# Nanobody substitutions against a gammaproteobacterial toxin

The target is a toxin from Gammaproteobacteria.

Target sequence (possibly one domain of the protein): MQGKFTTSARAKQEIKDIYQNTVQKHGERQAQIYTDGLKSTLQLLADMPDMGRKCDEIRKGYQRHEYERHIIFYKKRNHDIFIVRILYDAMDAKRHL

Starting nanobody, numbered sequentially along the chain: QVQLVESGGGLVQAGGSLRLSCAASGYIDPNYDMGWFRQAPGKEREGVAAMIYSIGHKLYADSVKGRFTISRDKGKNTVYLQMDSLKPEDTATYYCAAIASNGGNGNIEHWGQGTQVTVSS

A model of the two together, with the target as the first chain:
């Protein structure tokens, strides 16, 4: 059985920003490794939607998963998962969701 | 063709440990990630643990975090699930899977046949 994910417009931009920021700090090779790992993580969450921690205390129906220095916020839908935000792990999720 | 073969299941007392192995009998694209799933009778299959090959990032279900450890053998197509502090609710058939990491709509392309784990109270 194959899982699907859909990425919000904000999360798409956040992935681009993560790549660009990582290039600036660590170079293109590390940026590619980091973002390839991020995309693989999104696919694993789509295949195994309950692997993320439920975080109803932040927003009802949301789940979260930590990937390196970022936190992936997503919600389950009938036929996919929806990637809502990908936030740097130092951010206060309650204020930014 | 590639086949995934799980081993290491069995009957164990609560609090005990088991180590599951998943060996590939053939060539697996090194871009595949590996995972463990489980299914108890009358329940839906659920993800247990997964590992991204390229960077070693590991994912665990909350119910097993701290008790289970996924790992792989370097240079081999073998993945392990070390299961410690087993509980009766861990009783299930455990499946190994190879997961394609191509873009946003990847596939679980290979499944093992499953190995039974039974934890008695």
């Amino acid at each position: 059985m194959q899982g699907k994910f859909t990425t919000s417009a904000r999360a798409k931009q956040e992935i681009k920003d993560i790549y660009q920021n990582t290039v600036q700090k660590h170079g293109e090779r590390q940026a590619q490794i980091y973002t390839d790992g991020l995309k693989s993580t999104l696919q694993l969450l789509a295949d195994m939607p309950d692997m993320g921690r439920k975080c109803d205390e932040i927003r009802k129906g949301y789940q979260r998963h930590e990937y390196e220095r970022h936190i992936i916020f997503y919600k389950k839908r009938n036929h996919d998962i929806f990637i809502v935000r990908i936030l740097y792990d130092a951010m206060d999720a309650k204020r930014h969701l | 063709q590639v086949q995934l073969v799980e081993s290491g299941g069995g009957l164990v007392q609560a609090g005990g440990s088991l180590r599951l192995s998943c060996a590939a009998s053939g060539y697996i694209d090194p871009n595949y990630d590996m995972g463990w799933f489980r299914q108890a009778p009358g329940k839906e299959r659920e993800g247990v643990a997964a590992m991204i090959y390229s960077i070693g990032h590991k994912l665990y279900a909350d119910s097993v975090k701290g008790r289970f450890t996924i790992s792989r053998d370097k240079g081999k197509n073998t993945v392990y699930l070390q299961m410690d502090s087993l509980k009766p609710e861990d009783t299930a058939t455990y499946y190994c899977a190879a997961i394609a990491s191509n873009g946003g709509n990847g596939n679980i392309e290979h499944w093992g046949q499953g190995t039974q784990v039974t934890v008695s109270s």

All structures and binding effects here are computed, not measured, and may be mistaken.

## Step 1: Ile52→Val + His57→Lys

In the nanobody's CDR2, Ile52 rests against the target's helical Ser40, Thr41 and Leu44, while His57 hydrogen-bonds to target His65 and touches Tyr67. The variant underperforms in silico, so the starting sequence remains the working design. No reliable binding pose emerges. Valine's shorter reach or the loss of the histidine ring could be responsible.

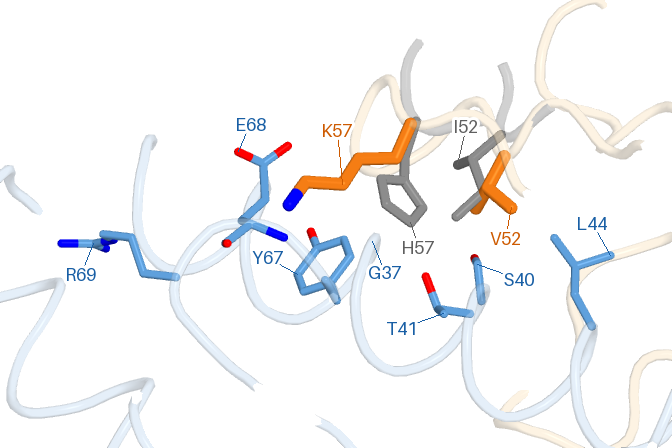
Ile52→Val + His57→Lys laid onto the earlier pose near target Ser40, Thr41, Leu44 and Tyr67, with old side chains gray, new ones orange and target residues blue. In every panel, a dashed line is a polar contact in that particular model; the discussion ignores those that don't recur across predictions.

## Step 2: Tyr53→Leu

Tyr53, also in CDR2, makes no lasting contact with the toxin. Leucine here is predicted to boost binding, and the variant becomes the working design. Leu53 stays clear of the target too, so contacts do not explain the gain. An indirect effect on the loop's shape is possible.

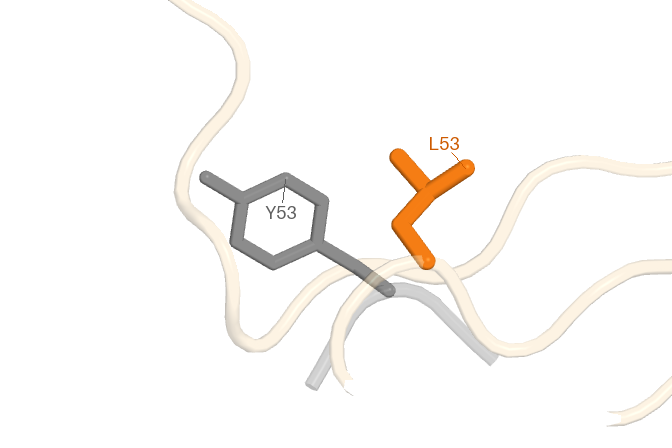
Tyr53→Leu, with no target residue near enough to draw.

## Step 3: Lys58→Arg + Asn105→Leu

Lys58 in CDR2 grazes target His65, and Asn105 in CDR3 brushes target Gly3 and Gln43. The pair is expected to hurt and is dropped. Neither new side chain keeps a steady contact. Leucine may suit this polar edge poorly, but its effect cannot be separated from the arginine's.

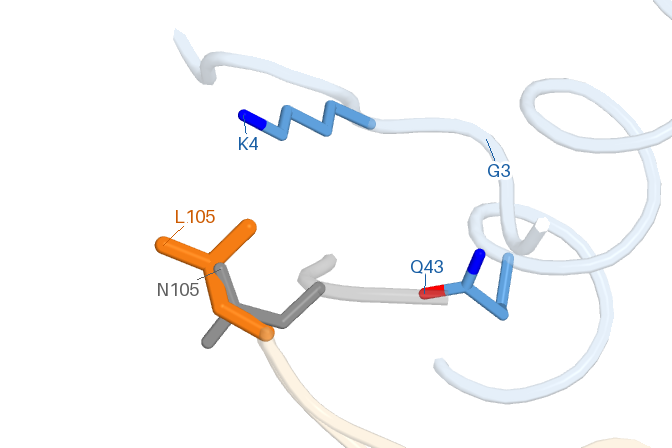
Asn105→Leu beside target Gly3, Lys4 and Gln43.

## Step 4: Gly35→Met + Leu59→Trp

Gly35 in CDR1 lightly touches target Met48, while Leu59 in CDR2 nestles among target Leu44, Leu45, Met51 and His65. This variant is expected to be a much weaker binder and is set aside. Its placement on the toxin becomes uncertain. Both substitutions add considerable bulk, and either could crowd the hydrophobic patch.

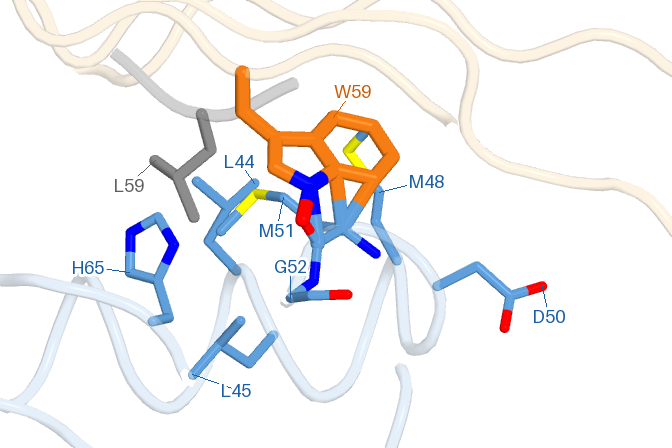
Leu59→Trp among target Leu44, Leu45, Met48, Met51 and His65.

## Step 5: Asp33→Leu

Asp33 in CDR1 lies against target Leu44. With leucine in its place, the nanobody is predicted to bind far worse, so aspartate stays. There is no trustworthy pose from which to read a cause. Pairing leucine with leucine looks sensible, but hydrophobicity alone is apparently not enough here.

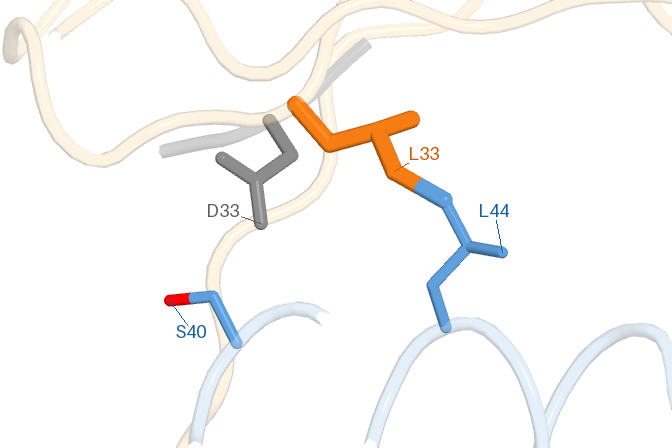
Asp33→Leu near target Ser40 and Leu44.

## Step 6: Asp33→Met + Gly106→Ser

Asp33, the neighbor of target Leu44, now changes together with Gly106 in CDR3, whose backbone hydrogen-bonds to target Gln43 and to the backbone of Gly3. The combination is predicted to diminish binding and is not kept.

Met33 still meets Leu44, but Ser106 loses those hydrogen bonds and only skims target Gln2. Nanobody Ile52 also parts from Leu44. Glycine may allow a backbone shape that serine disfavors, though methionine could share the blame.

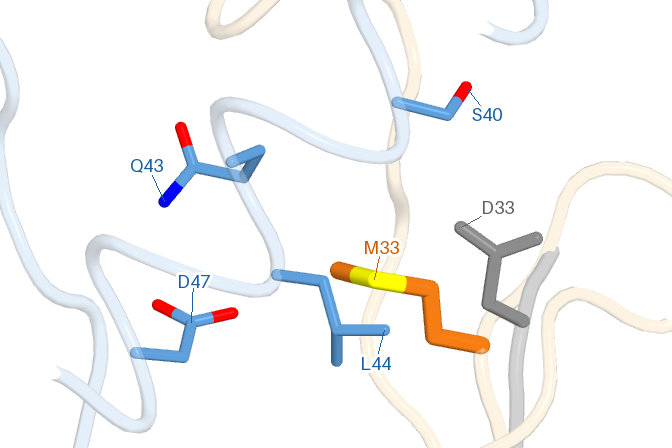
Asp33→Met near target Ser40, Gln43, Leu44 and Asp47.

## Step 7: Ser101→Arg

Ser101 in CDR3 makes glancing contact with target Ser40. Arginine leaves predicted binding about the same, and the working design keeps serine. Arg101 settles against Ser40, while nanobody Leu59 loses touch with target Met51. The gain and loss may offset each other.

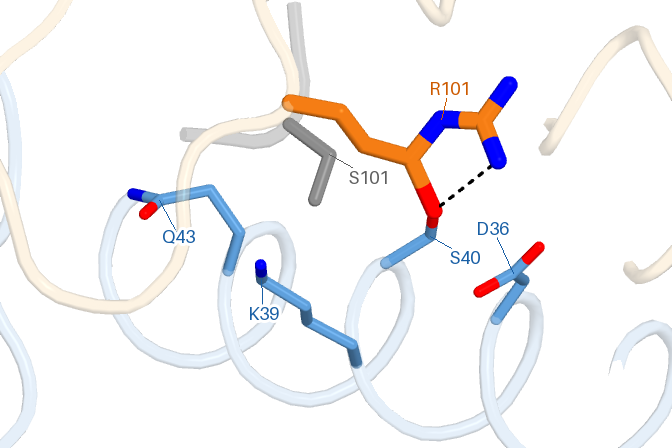
Ser101→Arg near target Asp36, Lys39, Ser40 and Gln43.

## Step 8: Gly103→Leu

Gly103 in CDR3 sits just within reach of target Phe5 and Gln43. The variant performs much like the working design in silico and is not adopted. Leu103 finds no steady partner, so it probably faces solvent, where its hydrophobic surface contributes little.

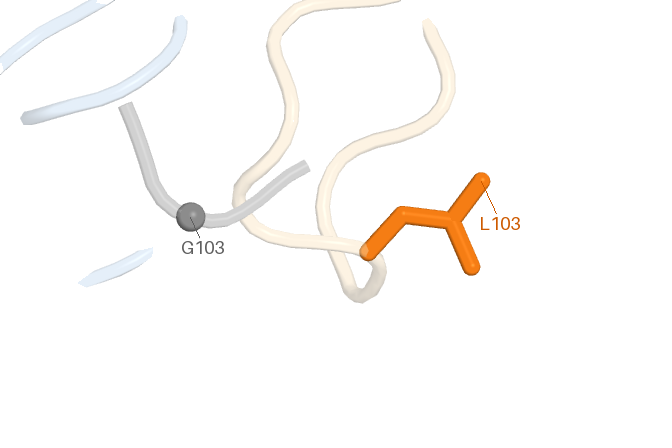
Gly103→Leu, with the old binder laid onto the new pose and no target residue near enough to draw.

## Step 9: Ile52→Tyr + Ile108→Leu

Ile52 covers target Ser40, Thr41 and Leu44, whereas Ile108 in CDR3 has no regular partner on the toxin. Changing both is expected to hurt badly, and both isoleucines stay. The model cannot place the variant with confidence. Tyrosine may be too large to fit against the helix. Together with step 1, this hints at a preference for isoleucine's size, although neither step changes position 52 alone.

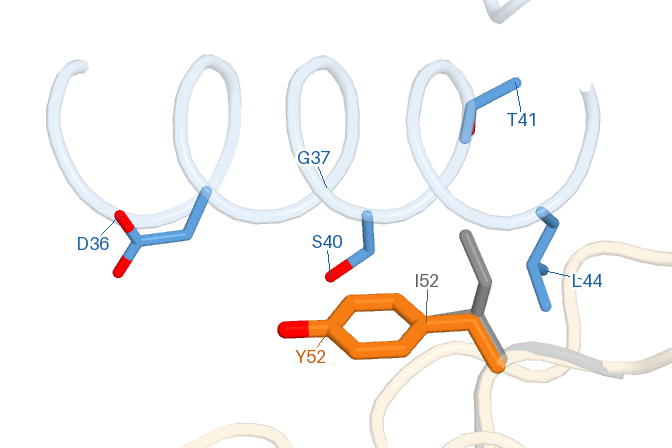
Ile52→Tyr laid onto the earlier pose near target Gly37, Ser40, Thr41 and Leu44.

## Step 10: Leu59→Val + Ser101→Ala

Leu59 fills the space between target Leu44, Leu45, Met51 and His65, and Ser101 grazes target Ser40. The double variant underperforms by a wide margin in silico and is discarded. No dependable pose is found. Valine shortens a well-surrounded side chain and alanine removes a hydroxyl, so either could cost an interaction.

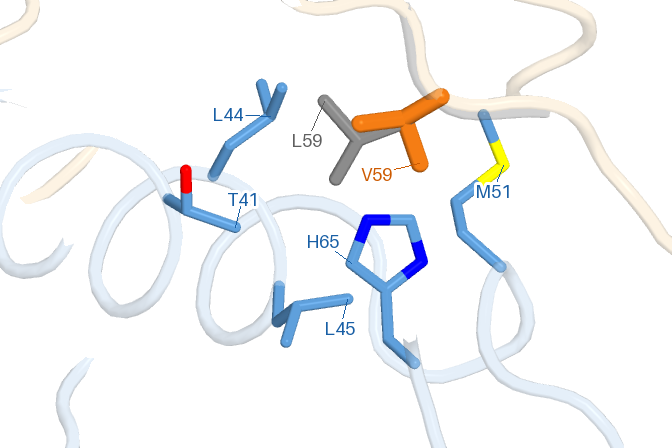
Leu59→Val among target Thr41, Leu44, Leu45, Met51 and His65.

## Step 11: Leu59→Val

The same Leu59 substitution, facing target Leu44, Leu45, Met51 and His65, now comes alone. It is predicted to bind worse, and leucine is retained. Again the pose is unresolved. Valine, shorter and branched nearer the backbone, probably cannot fill the same space. The steeper drop in step 10 suggests that Ala101 adds a cost there.

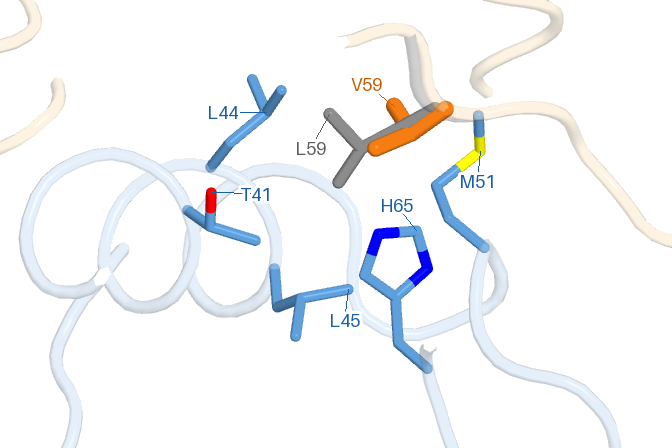
Leu59→Val as a single substitution, beside target Leu44, Leu45, Met51 and His65.

## Step 12: Ile99→Lys

Ile99 in CDR3 leans on target Leu44. Lysine is predicted to boost binding greatly and joins Leu53 in the working design.

Lys99 forms a salt bridge with target Asp47, about one helical turn beyond Leu44. Its long, flexible chain likely carries a positive charge out to an acidic group that isoleucine cannot satisfy. A residue that touches a hydrophobic patch need not be hydrophobic itself when a charged partner lies next door.

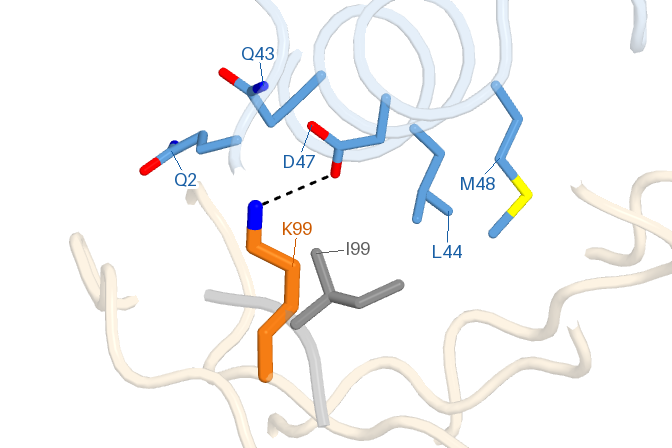
Ile99→Lys near target Gln43, Leu44, Asp47 and Met48.

## Step 13: Ile55→Leu

Ile55 in CDR2 sits against target Tyr67. Its isomer leucine is expected to make a much weaker binder, so the working design is unchanged.

Leu55 keeps Tyr67 and also reaches target Gly37. However, nanobody Ser101 loses the hydrogen bond it now makes to target Ser40, and nanobody Glu109 loses its bond to the backbone of target Met1. The altered branching may nudge the whole nanobody, with consequences far from the substitution.

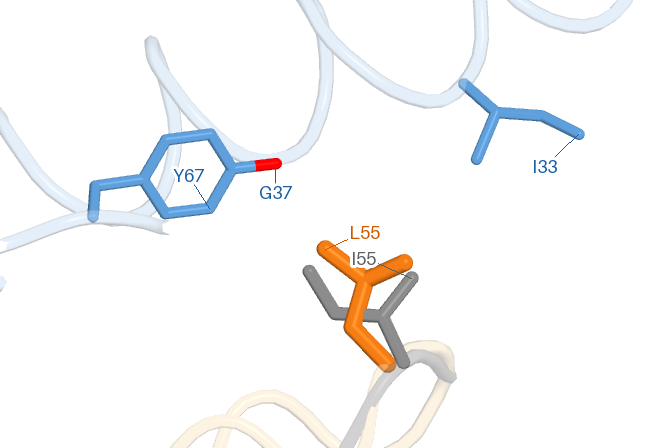
Ile55→Leu near target Ile33, Gly37 and Tyr67.

## Step 14: Ser101→Val

In the working design, Ser101 hydrogen-bonds to target Ser40. The valine variant underperforms in silico and is left behind. Val101 has no hydroxyl and makes only faint contact with Ser40. Since arginine is tolerated in an earlier background, this site may favor polarity more than smallness.

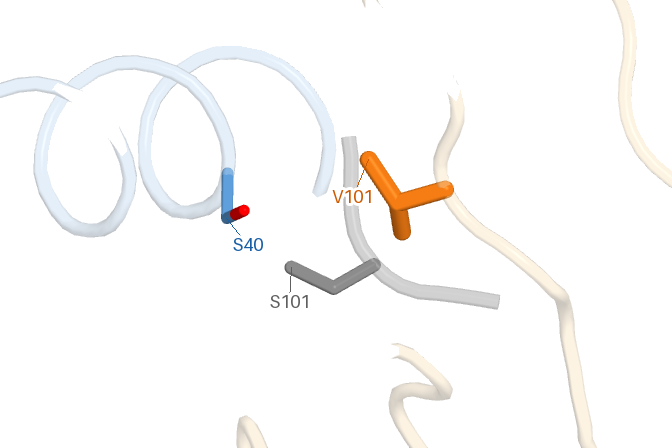
Ser101→Val beside target Ser40.

## Step 15: Asp33→Val + Leu59→Arg

Asp33 and Leu59 both touch target Leu44, and Leu59 also meets target Leu45 and His65. Replacing both is predicted to diminish binding sharply, and neither substitution is kept. The complex has no well-defined pose. Arginine would put a charge in a largely hydrophobic site, and valine may fit position 33 poorly, as leucine seems to.

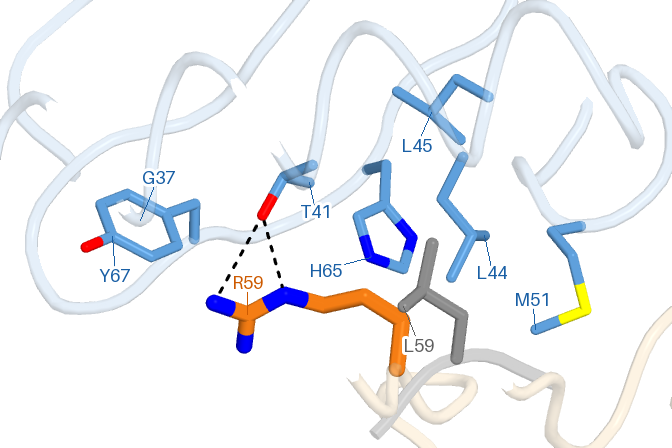
Leu59→Arg among target Thr41, Leu44, Leu45, Met51 and His65.

## Step 16: Asp33→Phe + Ile108→Phe

Asp33 abuts target Leu44, and Ile108 has no stable contact with the toxin. With phenylalanine at both positions, the nanobody strongly outperforms the working design in silico and replaces it.

Phe33 spreads across target Ser40, Gln43 and Leu44, and Phe108 reaches target Met48. The pose shifts as well. Nanobody Ile55 trades target Tyr67 for Gly37, Asp62 meets target Arg53, and Lys99 lies more closely against target Asp47. Nanobody Phe37 lets go of target Met1, and Ser101 gives up its hydrogen bond to target Ser40.

A flat ring at position 33 may cover the helix in a way that leucine, methionine and valine cannot, and aromatic rings often pair well with methionine, as Phe108 does. Neither substitution is tested alone, so the credit belongs to the pair.

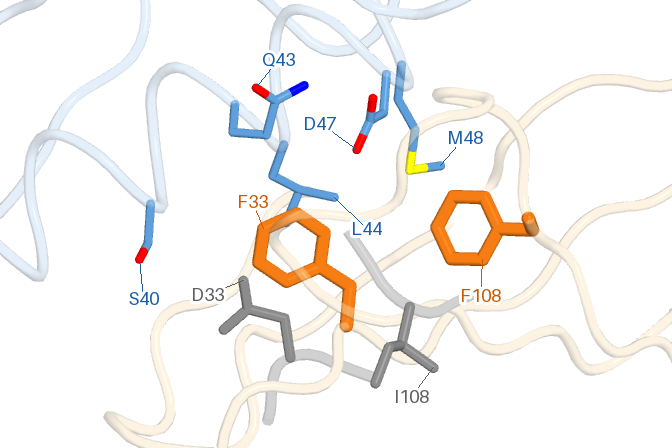
Asp33→Phe + Ile108→Phe against target Ser40, Gln43, Leu44, Asp47 and Met48.

## Step 17: Leu59→Phe

Leu59 is again enclosed by target Leu44, Leu45, Met51 and His65. Phenylalanine here is expected to hurt, so leucine stays. Phe59 keeps those neighbors and adds target Thr41, but nanobody Ala50 and Ile52 both lose contact with Leu44. The larger ring may prop the surfaces apart. With valine also disfavored, the site appears to select for size and shape.

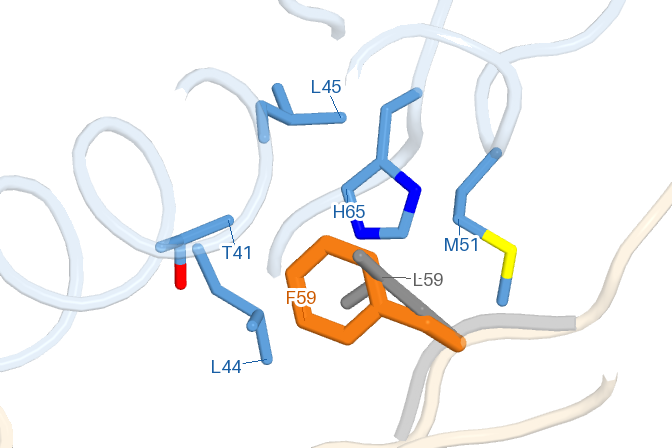
Leu59→Phe among target Thr41, Leu44, Leu45, Met51 and His65.

## Step 18: Gly104→Gln

Gly104 in CDR3 just brushes target Gln2. Glutamine makes no appreciable difference to predicted binding and is not taken up. Gln104 has the same marginal contact, suggesting that this part of the loop has room for a side chain but little for it to grip.

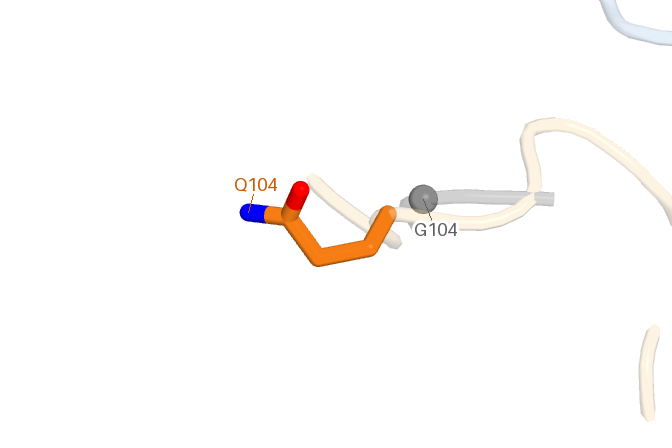
Gly104→Gln, with no target residue near enough to draw.

## The resulting design

The best design overall is the one from step 16, carrying Asp33→Phe + Tyr53→Leu + Ile99→Lys + Ile108→Phe. It is predicted to bind far better than the starting nanobody, and its interface is modelled with confidence.

Final sequence: QVQLVESGGGLVQAGGSLRLSCAASGYIDPNYFMGWFRQAPGKEREGVAAMILSIGHKLYADSVKGRFTISRDKGKNTVYLQMDSLKPEDTATYYCAAKASNGGNGNFEHWGQGTQVTVSS

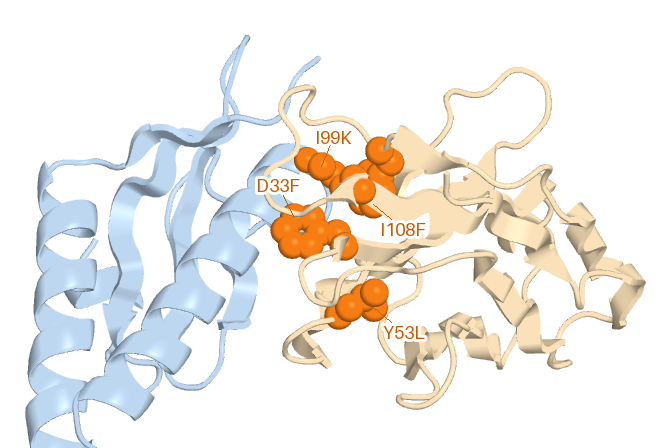
The whole final complex, with the target pale blue, the nanobody pale orange and side chains that differ from the start shown as orange spheres.

## What this target wants from a binder

The predictions favor close-fitting hydrophobic cover over the toxin's Leu44, Leu45, Met48 and Met51. The nanobody's Phe33, Ala50, Ile52 and Leu59 surround Leu44, while Phe37, Ala50 and Phe108 cover Met48. Aromatic rings at positions 33 and 108 are favored as a pair. Position 59 prefers leucine to both smaller and larger side chains.

Around that patch, the predictions favor matched polar partners. The clearest is a positive charge at nanobody position 99, where lysine pairs with target Asp47. Nanobody His57 hydrogen-bonds to target His65 and the backbone of Glu66 while touching Thr41 and Tyr67, and nanobody Asp62 lies against target Arg53. Isoleucine is preferred to leucine at nanobody position 55, and leucine to tyrosine at 53, though the latter makes no direct contact.

The modelled results argue against resizing Leu59, placing leucine at 33 or putting valine at 101. Less certainly, because these changes come only in pairs, they argue against altering Gly35, Ile52, His57 or Gly106 and against a charge at 59. The side chains tried at 103 and 104 bring no predicted gain. An added contact is not enough by itself, since it can come at the expense of the fit elsewhere.